# A nanobody against a 2'-5' RNA ligase family protein

A loop histidine stands out in this site, meeting charged and aromatic side chains of the binder at once. It belongs to the target, a 2'-5' RNA ligase family protein from Chitinophagaceae, and the binder is a nanobody (VHH). All structures and binding effects described here are inferred by computation, not observed in experiments.

Target sequence: MSSILIVTLEMEEVYQRHFTDLRGKYFPAHANYLDAHITLFHHLPAGESEITTALEKAAQRKPVTLKVAGIVHFGNGVAYRLESEELQLLHVSLQQAFEPWLIRQDKQTLRPHITVQNKVTNFKAQQLHEALSQDFTPFDIKTTGLKTWRYLHGPWKAEKMFPFITL

Starting nanobody: EVQLVESGGGVVQPGRSLRLSCAASGFTFSDYIMHWVRQAPGKGLEWIGNIDTGGEAYYNPSLKSLVTISRDDSTNTLYLQMNSLRAEDTAIYYCARESDRDDDWNFFDTWGKGTLVTVSS

Folding the sequences together gives this model.
Amino acid sequence: MSSILIVTLEMEEVYQRHFTDLRGKYFPAHANYLDAHITLFHHLPAGESEITTALEKAAQRKPVTLKVAGIVHFGNGVAYRLESEELQLLHVSLQQAFEPWLIRQDKQTLRPHITVQNKVTNFKAQQLHEALSQDFTPFDIKTTGLKTWRYLHGPWKAEKMFPFITL
Amino acid sequence: EVQLVESGGGVVQPGRSLRLSCAASGFTFSDYIMHWVRQAPGKGLEWIGNIDTGGEAYYNPSLKSLVTISRDDSTNTLYLQMNSLRAEDTAIYYCARESDRDDDWNFFDTWGKGTLVTVSS
């Protein structure tokens, strides 16, 4: 069986640390084996050079900016909702490049988010959503590139970084 | 092999009720959060709701009054009860198993093939 490849949008270290710390605080410890992340594609074939080439090409751009626009709960977890027209356009272009390999969920319009809690009861998720929403003010975060990971049926193994162009 | 098989779809008149079933096999059903998702013709996927391992359900707020999700762990069966059906409820209805990937609230690692519900007078 071929390995599964996951593609993420990488954020600047200060934000990466911030959200990973929140995940450490609120995600159940027995289920928390990942740092915070922004998933773009959940399931692609590993070892496909056309995927790598498309990511290299897509990364030849200025960094995408994101707005952390709100906090959502989704039944059994809580995430920060992200907004970016630049990201939507980038994602559509990658969906076109990856079309032969896309699973159903990766064909959908991207709903970008950063999960800080999952695998809890609805009541616990509602409590956290209320707590985080109380003083929330939208803010921007900056990104650094695209990254691929091998899915190892639990943990993710980092594979390759495709940095954006900075000046 | 993990399998999910939906049943109970068909043509139904507006205002009627319908119960869909999802038979699960190949995994310990009682250990997984289970979901219902639908796709209307020409539309994207719409999440209906889920039910956790303790039997507590949570619903898409726009559908909360119209649907009830239940599970029977002794028969490995997930249910969707839909009431007061409308033409806009015409869709393919899927059951889905929540992924062990604990970071992705919108990723399901196993889907059924779907059952078509057509609401037509």

Numbering is sequential along each chain and follows no antibody scheme. The histidine is target His42, and the site around it mixes aromatic residues, such as Phe74 and Trp156, with polar ones, such as Asn76 and Lys119. Each candidate is made from the parent, the best design so far, and compared with it. All changes are in the binder.

## 1. F108S

Binder Phe108, in CDR3, hydrogen-bonds through its backbone to target Gln105. If F108S is made, binding is likely to be poorer. The candidate cannot be placed reliably on the target. Serine has the same backbone groups, so the ring may matter for holding the loop in shape.

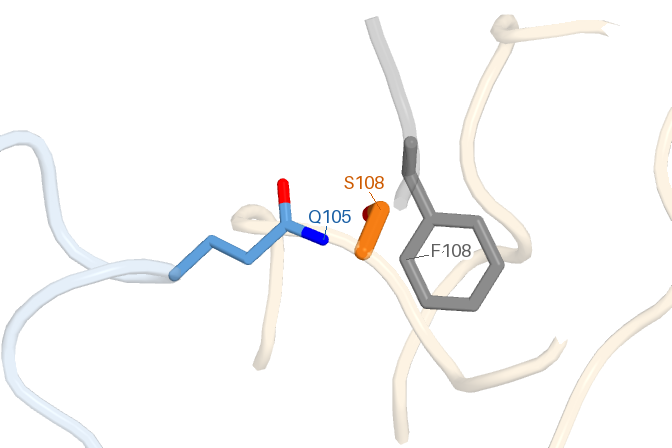
F108S beside target Gln105, with the old side chain in gray, the new one in orange and the target in blue. Each close-up shows one of several predicted models, with close polar atoms joined by dashes; some don't hold up in repeat predictions, and the text doesn't count them.

## 2. F107Q

The neighbouring Phe107 rests against target His42 and Ile103. The predicted effect of F107Q is to reduce binding. No dependable model of the complex emerges, but a polar amide is plausibly a poor substitute for a ring against these side chains.

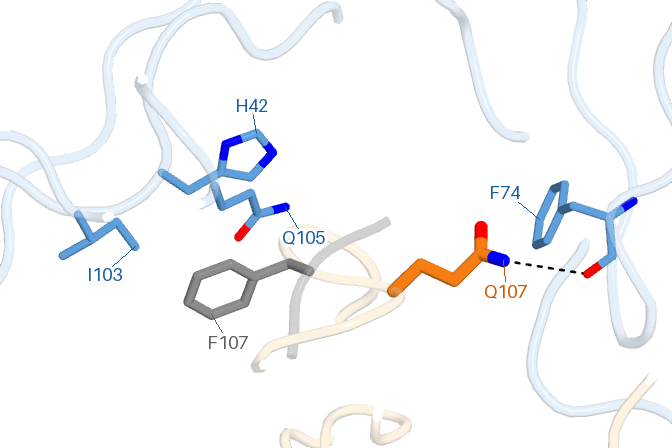
F107Q with target His42, Phe74, Ile103 and Gln105.

## 3. R101S

Arg101 of CDR3 lies against target Ile6 and Tyr151 and hydrogen-bonds to the His42 backbone. With R101S, modelled binding is weaker than the parent's. The bound arrangement is uncertain, though serine is probably too short to reach the same partners.

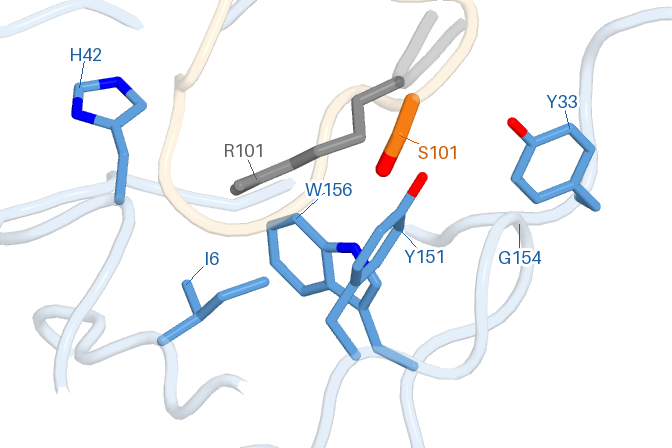
R101S laid onto the parent's pose, with target Ile6, His42, Tyr151 and Trp156.

## 4. D52Q

Asp52 of CDR2 only grazes target Asn76. Relative to the parent, D52Q is predicted to weaken the association. The candidate has no well-defined placement, and so faint an original contact does not explain the loss.

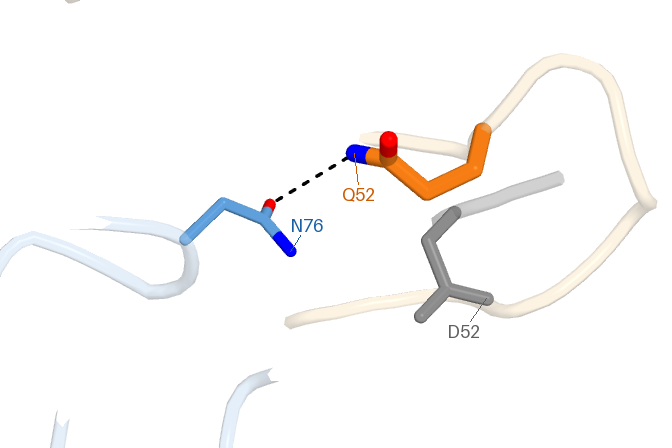
D52Q beside target Asn76.

## 5. D104I

Asp104 of CDR3 both hydrogen-bonds to target His42 and leans on it. If D104I is made, binding is likely to be comparable. Isoleucine keeps the packing without the hydrogen bond, which suggests that the bond adds little here or that nonpolar contact makes up for it. The starting design remains the parent.

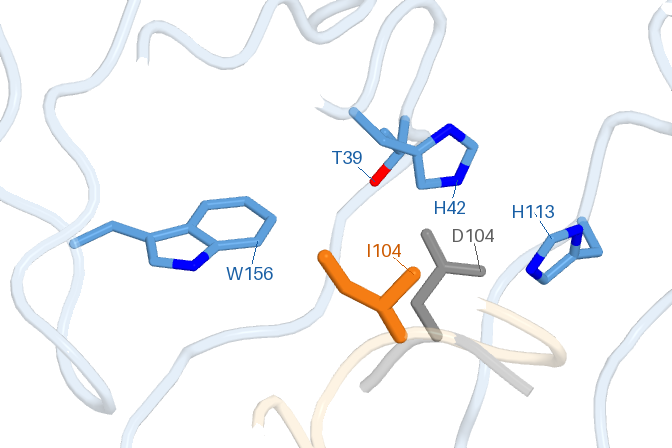
D104I with target Thr39, His42, His113 and Trp156.

## 6. W105P

Trp105 of CDR3 sets its indole against target Phe74 and His113. The computed effect of W105P is to improve binding, and this candidate becomes the parent.

Proline keeps the Phe74 contact and meets target Asn118, while binder Asp104 stops packing against target His42. The compact ring may fit this spot more easily, and its restricted backbone may steady the loop.

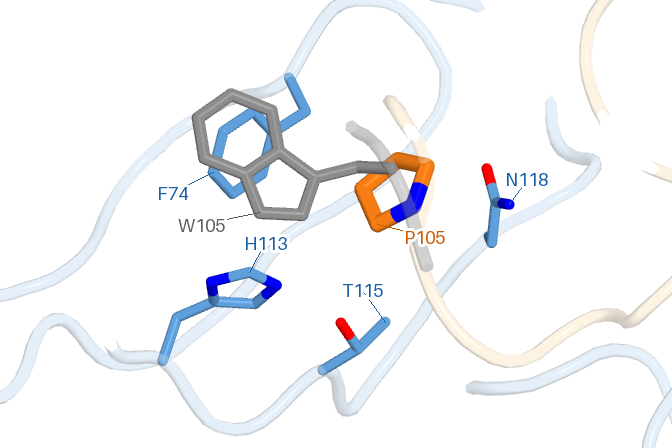
W105P with target Phe74, His113, Thr115 and Asn118.

## 7. E98T

Glu98 of CDR3 forms a salt bridge with target Lys119 and a hydrogen bond with Asn118. For E98T, predicted binding is weaker than the parent's. Threonine scarcely reaches the lysine, and binder Glu56 loses its packing against target Asn122. The likely cost is the removal of a negative charge that extends far enough to pair with the lysine.

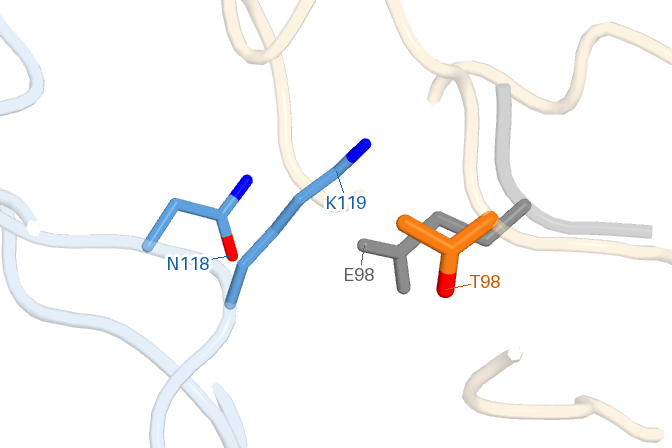
E98T with target Asn118 and Lys119.

## 8. E56D and D102S

Glu56 of CDR2 contacts target Asn122, and Asp102 of CDR3 contacts target Ala31. Together, E56D and D102S are expected to strengthen the association, and both are carried forward.

Binder Asp56 only brushes Asn122, whereas Ser102 lies against target Phe27 and hydrogen-bonds to the Ala31 backbone. Binder Asp104 regains its packing against target His42, and framework Tyr94 loses its contact with target Arg104. A small hydroxyl may suit the target loop around Ala31, but neither change can be credited alone.

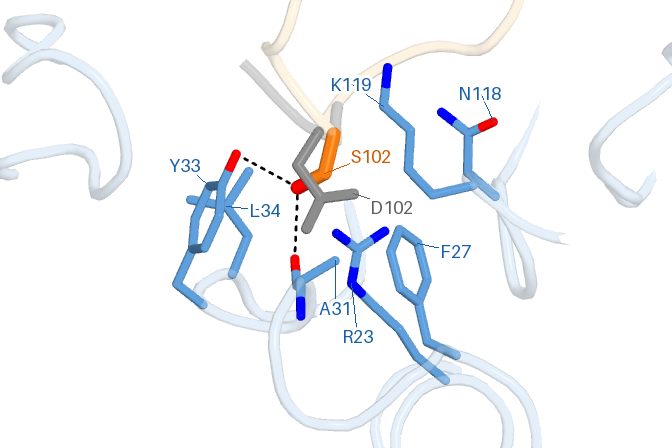
D102S with target Phe27, Ala31, Asn118 and Lys119.

## 9. N50H

Asn50 of CDR2 hydrogen-bonds to target Asn76. If N50H is made, binding is likely to be poorer. Histidine keeps that bond and adds contact with target Gly75. Binder Tyr94 returns to target Arg104, but binder Pro105 loses a contact with target Thr115. The larger ring may nudge the nanobody out of its best fit.

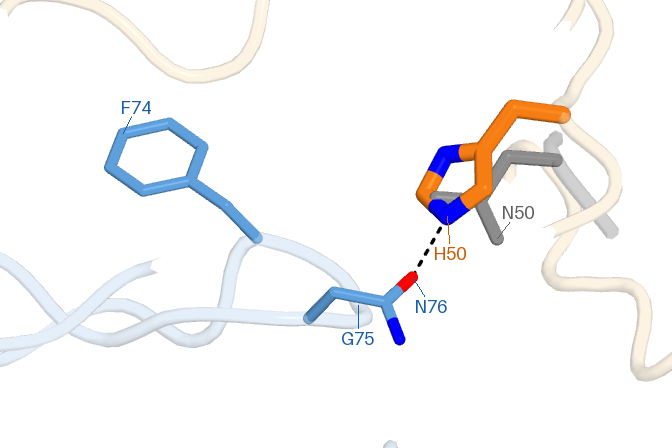
N50H with target Phe74, Gly75 and Asn76.

## 10. Y58N and R101Y

Tyr58 of CDR2 covers target His73, Phe74, Gly75 and Asn122. Binder Arg101 touches target Tyr151 and hydrogen-bonds to the His42 backbone and, through its own backbone, to Lys119. The predicted effect of Y58N with R101Y is to reduce binding greatly.

Asn58 trades broad packing for a hydrogen bond to target Asn76. Tyr101 meets target Ile4 and Tyr151 and bonds to His43 and, through its backbone, Trp156. Binder Ser102 loses target Phe27 and Ala31, while binder Asp103 shifts from target His37 to Arg23 and Phe27. Lost aromatic cover, a rearranged CDR3 or both could be responsible.

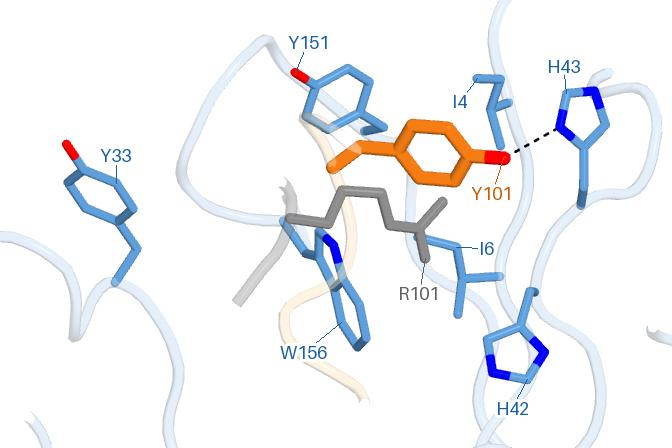
R101Y with target Ile4, His42, His43, Tyr151 and Trp156.

## 11. N50R

Binder Asn50 still holds its hydrogen bond to target Asn76 in the parent. With N50R, computed binding is far weaker. No trustworthy bound structure results. Taken with the histidine variant, this suggests that the position has little room for anything larger than a short amide.

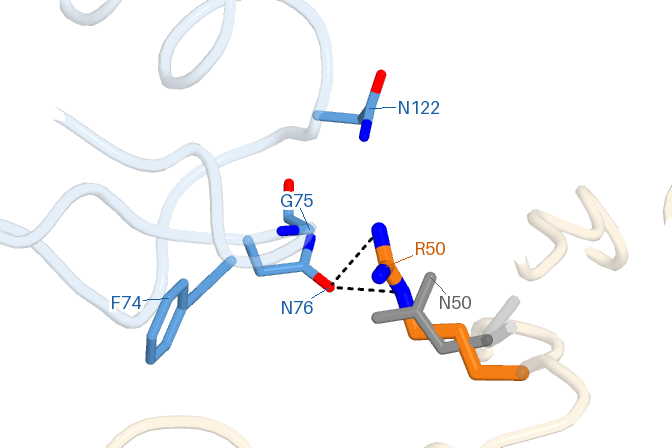
N50R with target Phe74, Gly75, Asn76 and Asn122.

## 12. P105F

Binder Pro105 sits against target Phe74 and Thr115. Relative to the parent, P105F is predicted to weaken the association sharply.

Phenylalanine keeps both partners and adds target Gly77, Val78, Ala79 and Asn118, and the backbone of binder Asp104 gains a bond to Asn118. These richer contacts do not explain the result. Since tryptophan also trails proline, loop shape or crowding probably outweighs the extra surface covered.

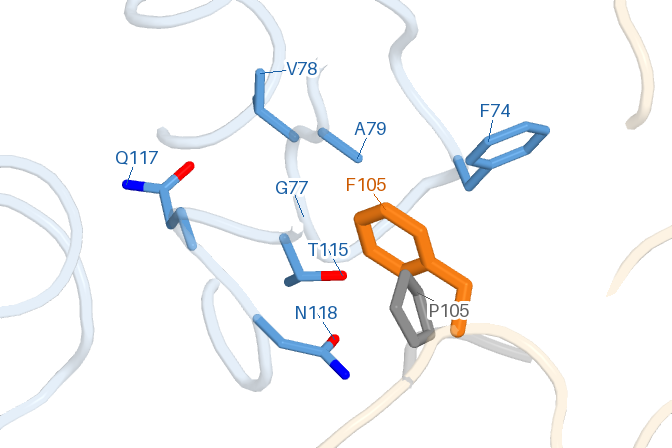
P105F with target Phe74, Gly77, Val78, Ala79, Thr115 and Asn118.

## 13. I33A

Ile33 of CDR1 presses against target Asn76. If I33A is made, binding is likely to be better, and this candidate becomes the parent.

Alanine hardly reaches Asn76, but framework Trp47 now meets target Phe74. Binder Asn50 hydrogen-bonds to target Asn122, and binder Asp52 to that residue's backbone. Binder Tyr58 and Phe108 give up packing against target Phe74 and Gln105, respectively. Removing bulk seems to let the neighbouring polar groups settle onto the target.

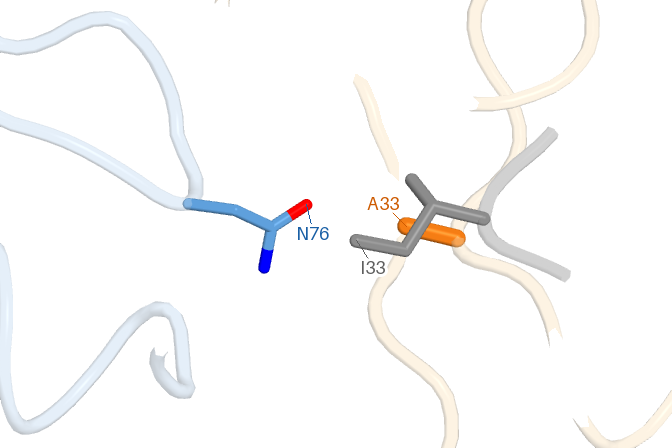
I33A beside target Asn76.

## 14. F108T

Binder Phe108 retains its backbone hydrogen bond to target Gln105. The modelled effect of F108T is a large reduction in binding. The bond survives, but framework Tyr94 and Trp111 lose their contacts with target Arg104 and Gln105, respectively. As with serine, the inference is that the phenyl ring supports the base of CDR3 and the nearby framework.

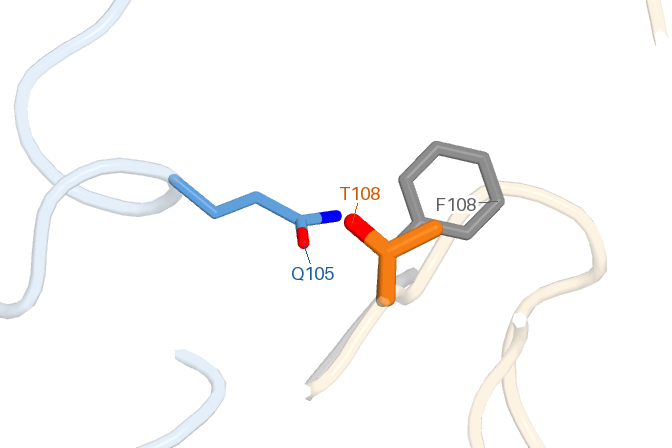
F108T beside target Gln105.

## 15. D104Y

Binder Asp104 now hydrogen-bonds to target His42 and His113 and rests against the former. For D104Y, expected binding is weaker than the parent's.

Tyrosine touches both histidines but bonds to neither. Nearby CDR3 residues find new contacts, yet binder Pro105 leaves target Gly77 and Thr115, and binder Tyr94 leaves target Arg104. Because isoleucine is tolerated in an earlier parent, bulk is a likelier cause than lost charge alone.

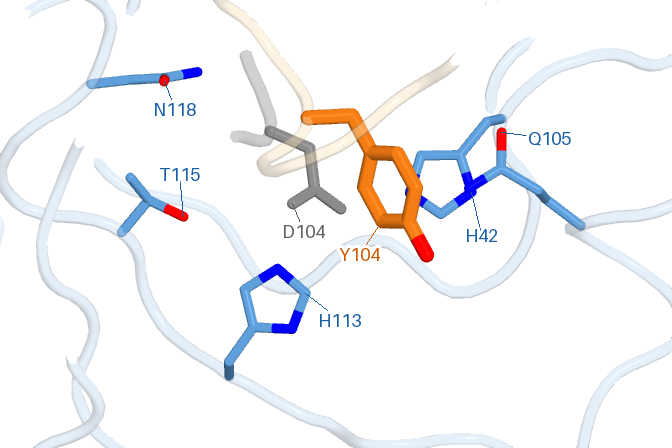
D104Y with target His42, His113 and Thr115.

## 16. D52Y and D103N

Binder Asp52 lies against target Asn122 and bonds to its backbone. Asp103 of CDR3 touches target Trp156 and bonds through its own backbone to target His37. Together, D52Y and D103N are predicted to weaken the association severely.

The candidate finds no convincing position on the target. Crowding at binder position 52 would fit the glutamine result, but each change also removes a negative charge, and their effects cannot be separated.

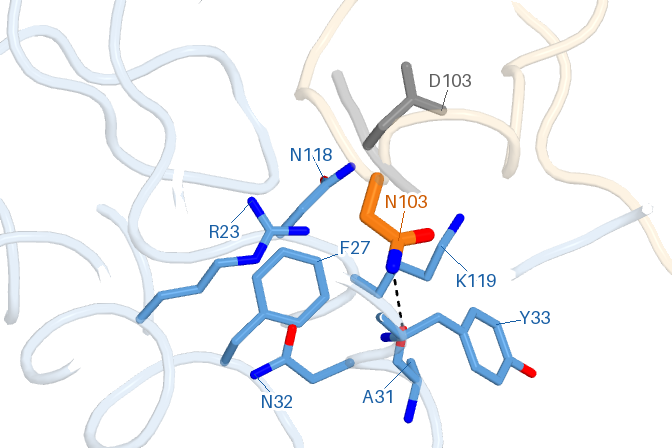
D103N with target Arg23, Phe27, Ala31, Asn118 and Lys119.

## 17. D103G

Binder Asp103, with its contacts to target His37 and Trp156, here changes alone. If D103G is made, binding is likely to be much poorer. The backbone bond persists, but the Trp156 contact disappears. Binder Asp104 also loses its bond to target His42, and binder Pro105 its contact with target Gly77. Glycine's flexibility may loosen this whole stretch.

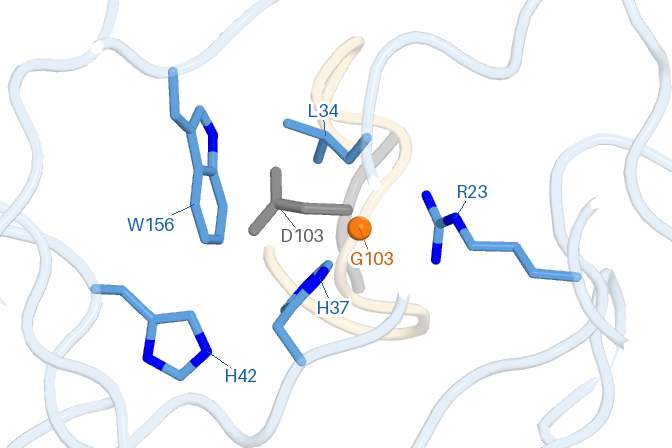
D103G with target His37, His42 and Trp156.

## 18. R101S in the current parent

Binder Arg101 still touches target Tyr151 and bonds to the His42 backbone. In this setting, the computed effect of R101S is to reduce binding greatly.

Serine instead contacts target Gly154 and bonds to its backbone. Binder Asp103 gains contacts with target His37 and Thr115, but binder Trp47 loses target Phe74, and binder Asn50 and Asp52 lose their bonds to target Asn122. Arginine's reach probably helps orient the entire nanobody.

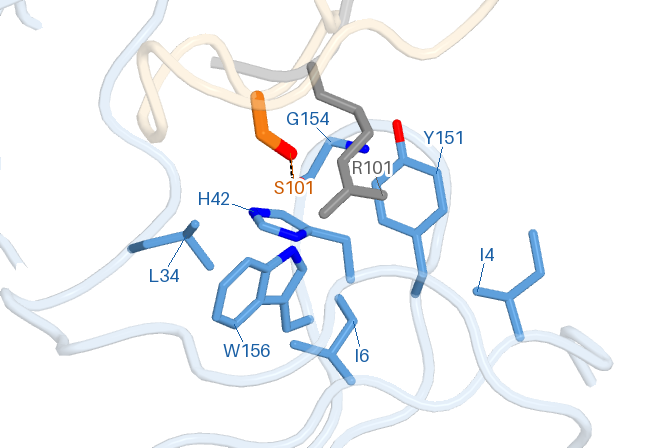
R101S with target His42, Tyr151, Gly154 and Trp156.

## The resulting design and what the site favors

The best design overall is candidate 13, which carries I33A, E56D, D102S and W105P. It is predicted to bind far better than the start, and its interface is modelled with confidence.

Final nanobody: EVQLVESGGGVVQPGRSLRLSCAASGFTFSDYAMHWVRQAPGKGLEWIGNIDTGGDAYYNPSLKSLVTISRDDSTNTLYLQMNSLRAEDTAIYYCARESDRSDDPNFFDTWGKGTLVTVSS

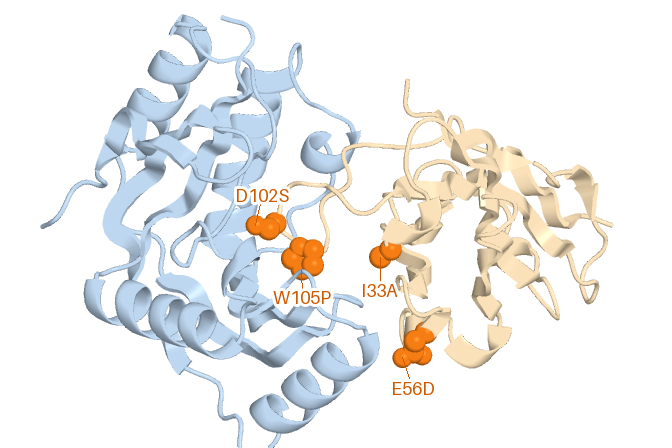
The whole final complex, with the target in pale blue, the binder in pale orange and the side chains that differ from the start as orange spheres.

The predictions favor an interface carried largely by CDR3. They call for an acid at binder position 98 to pair with target Lys119, and an arginine at 101 to span target Tyr151 and the His42 backbone. Aspartate suits 103, against target Trp156, and proline suits 105, against target Phe74. Position 104 accepts aspartate or, in the starting design, isoleucine. Phenylalanine is preferred at 107 for direct packing and at 108, apparently, for support. Serine at 102 and aspartate at 56 are supported only as a pair.

Beside target Asn76 and Asn122, the models favor small or short side chains on the binder: Ala33, Asn50 and Asp52. Binder Tyr58 and Trp47 cover target His73 to Gly75, while framework Leu45, Tyr94 and Trp111 gather around target Arg104, although none of these is tested alone.

The changes to avoid, according to the predictions, are larger side chains at binder positions 50 and 52, aromatic bulk at 104 and 105, glycine at 103, shortening at 98 and 101, and loss of either ring at 107 or 108. Added contacts appear to help only when the rest of the interface can keep its fit.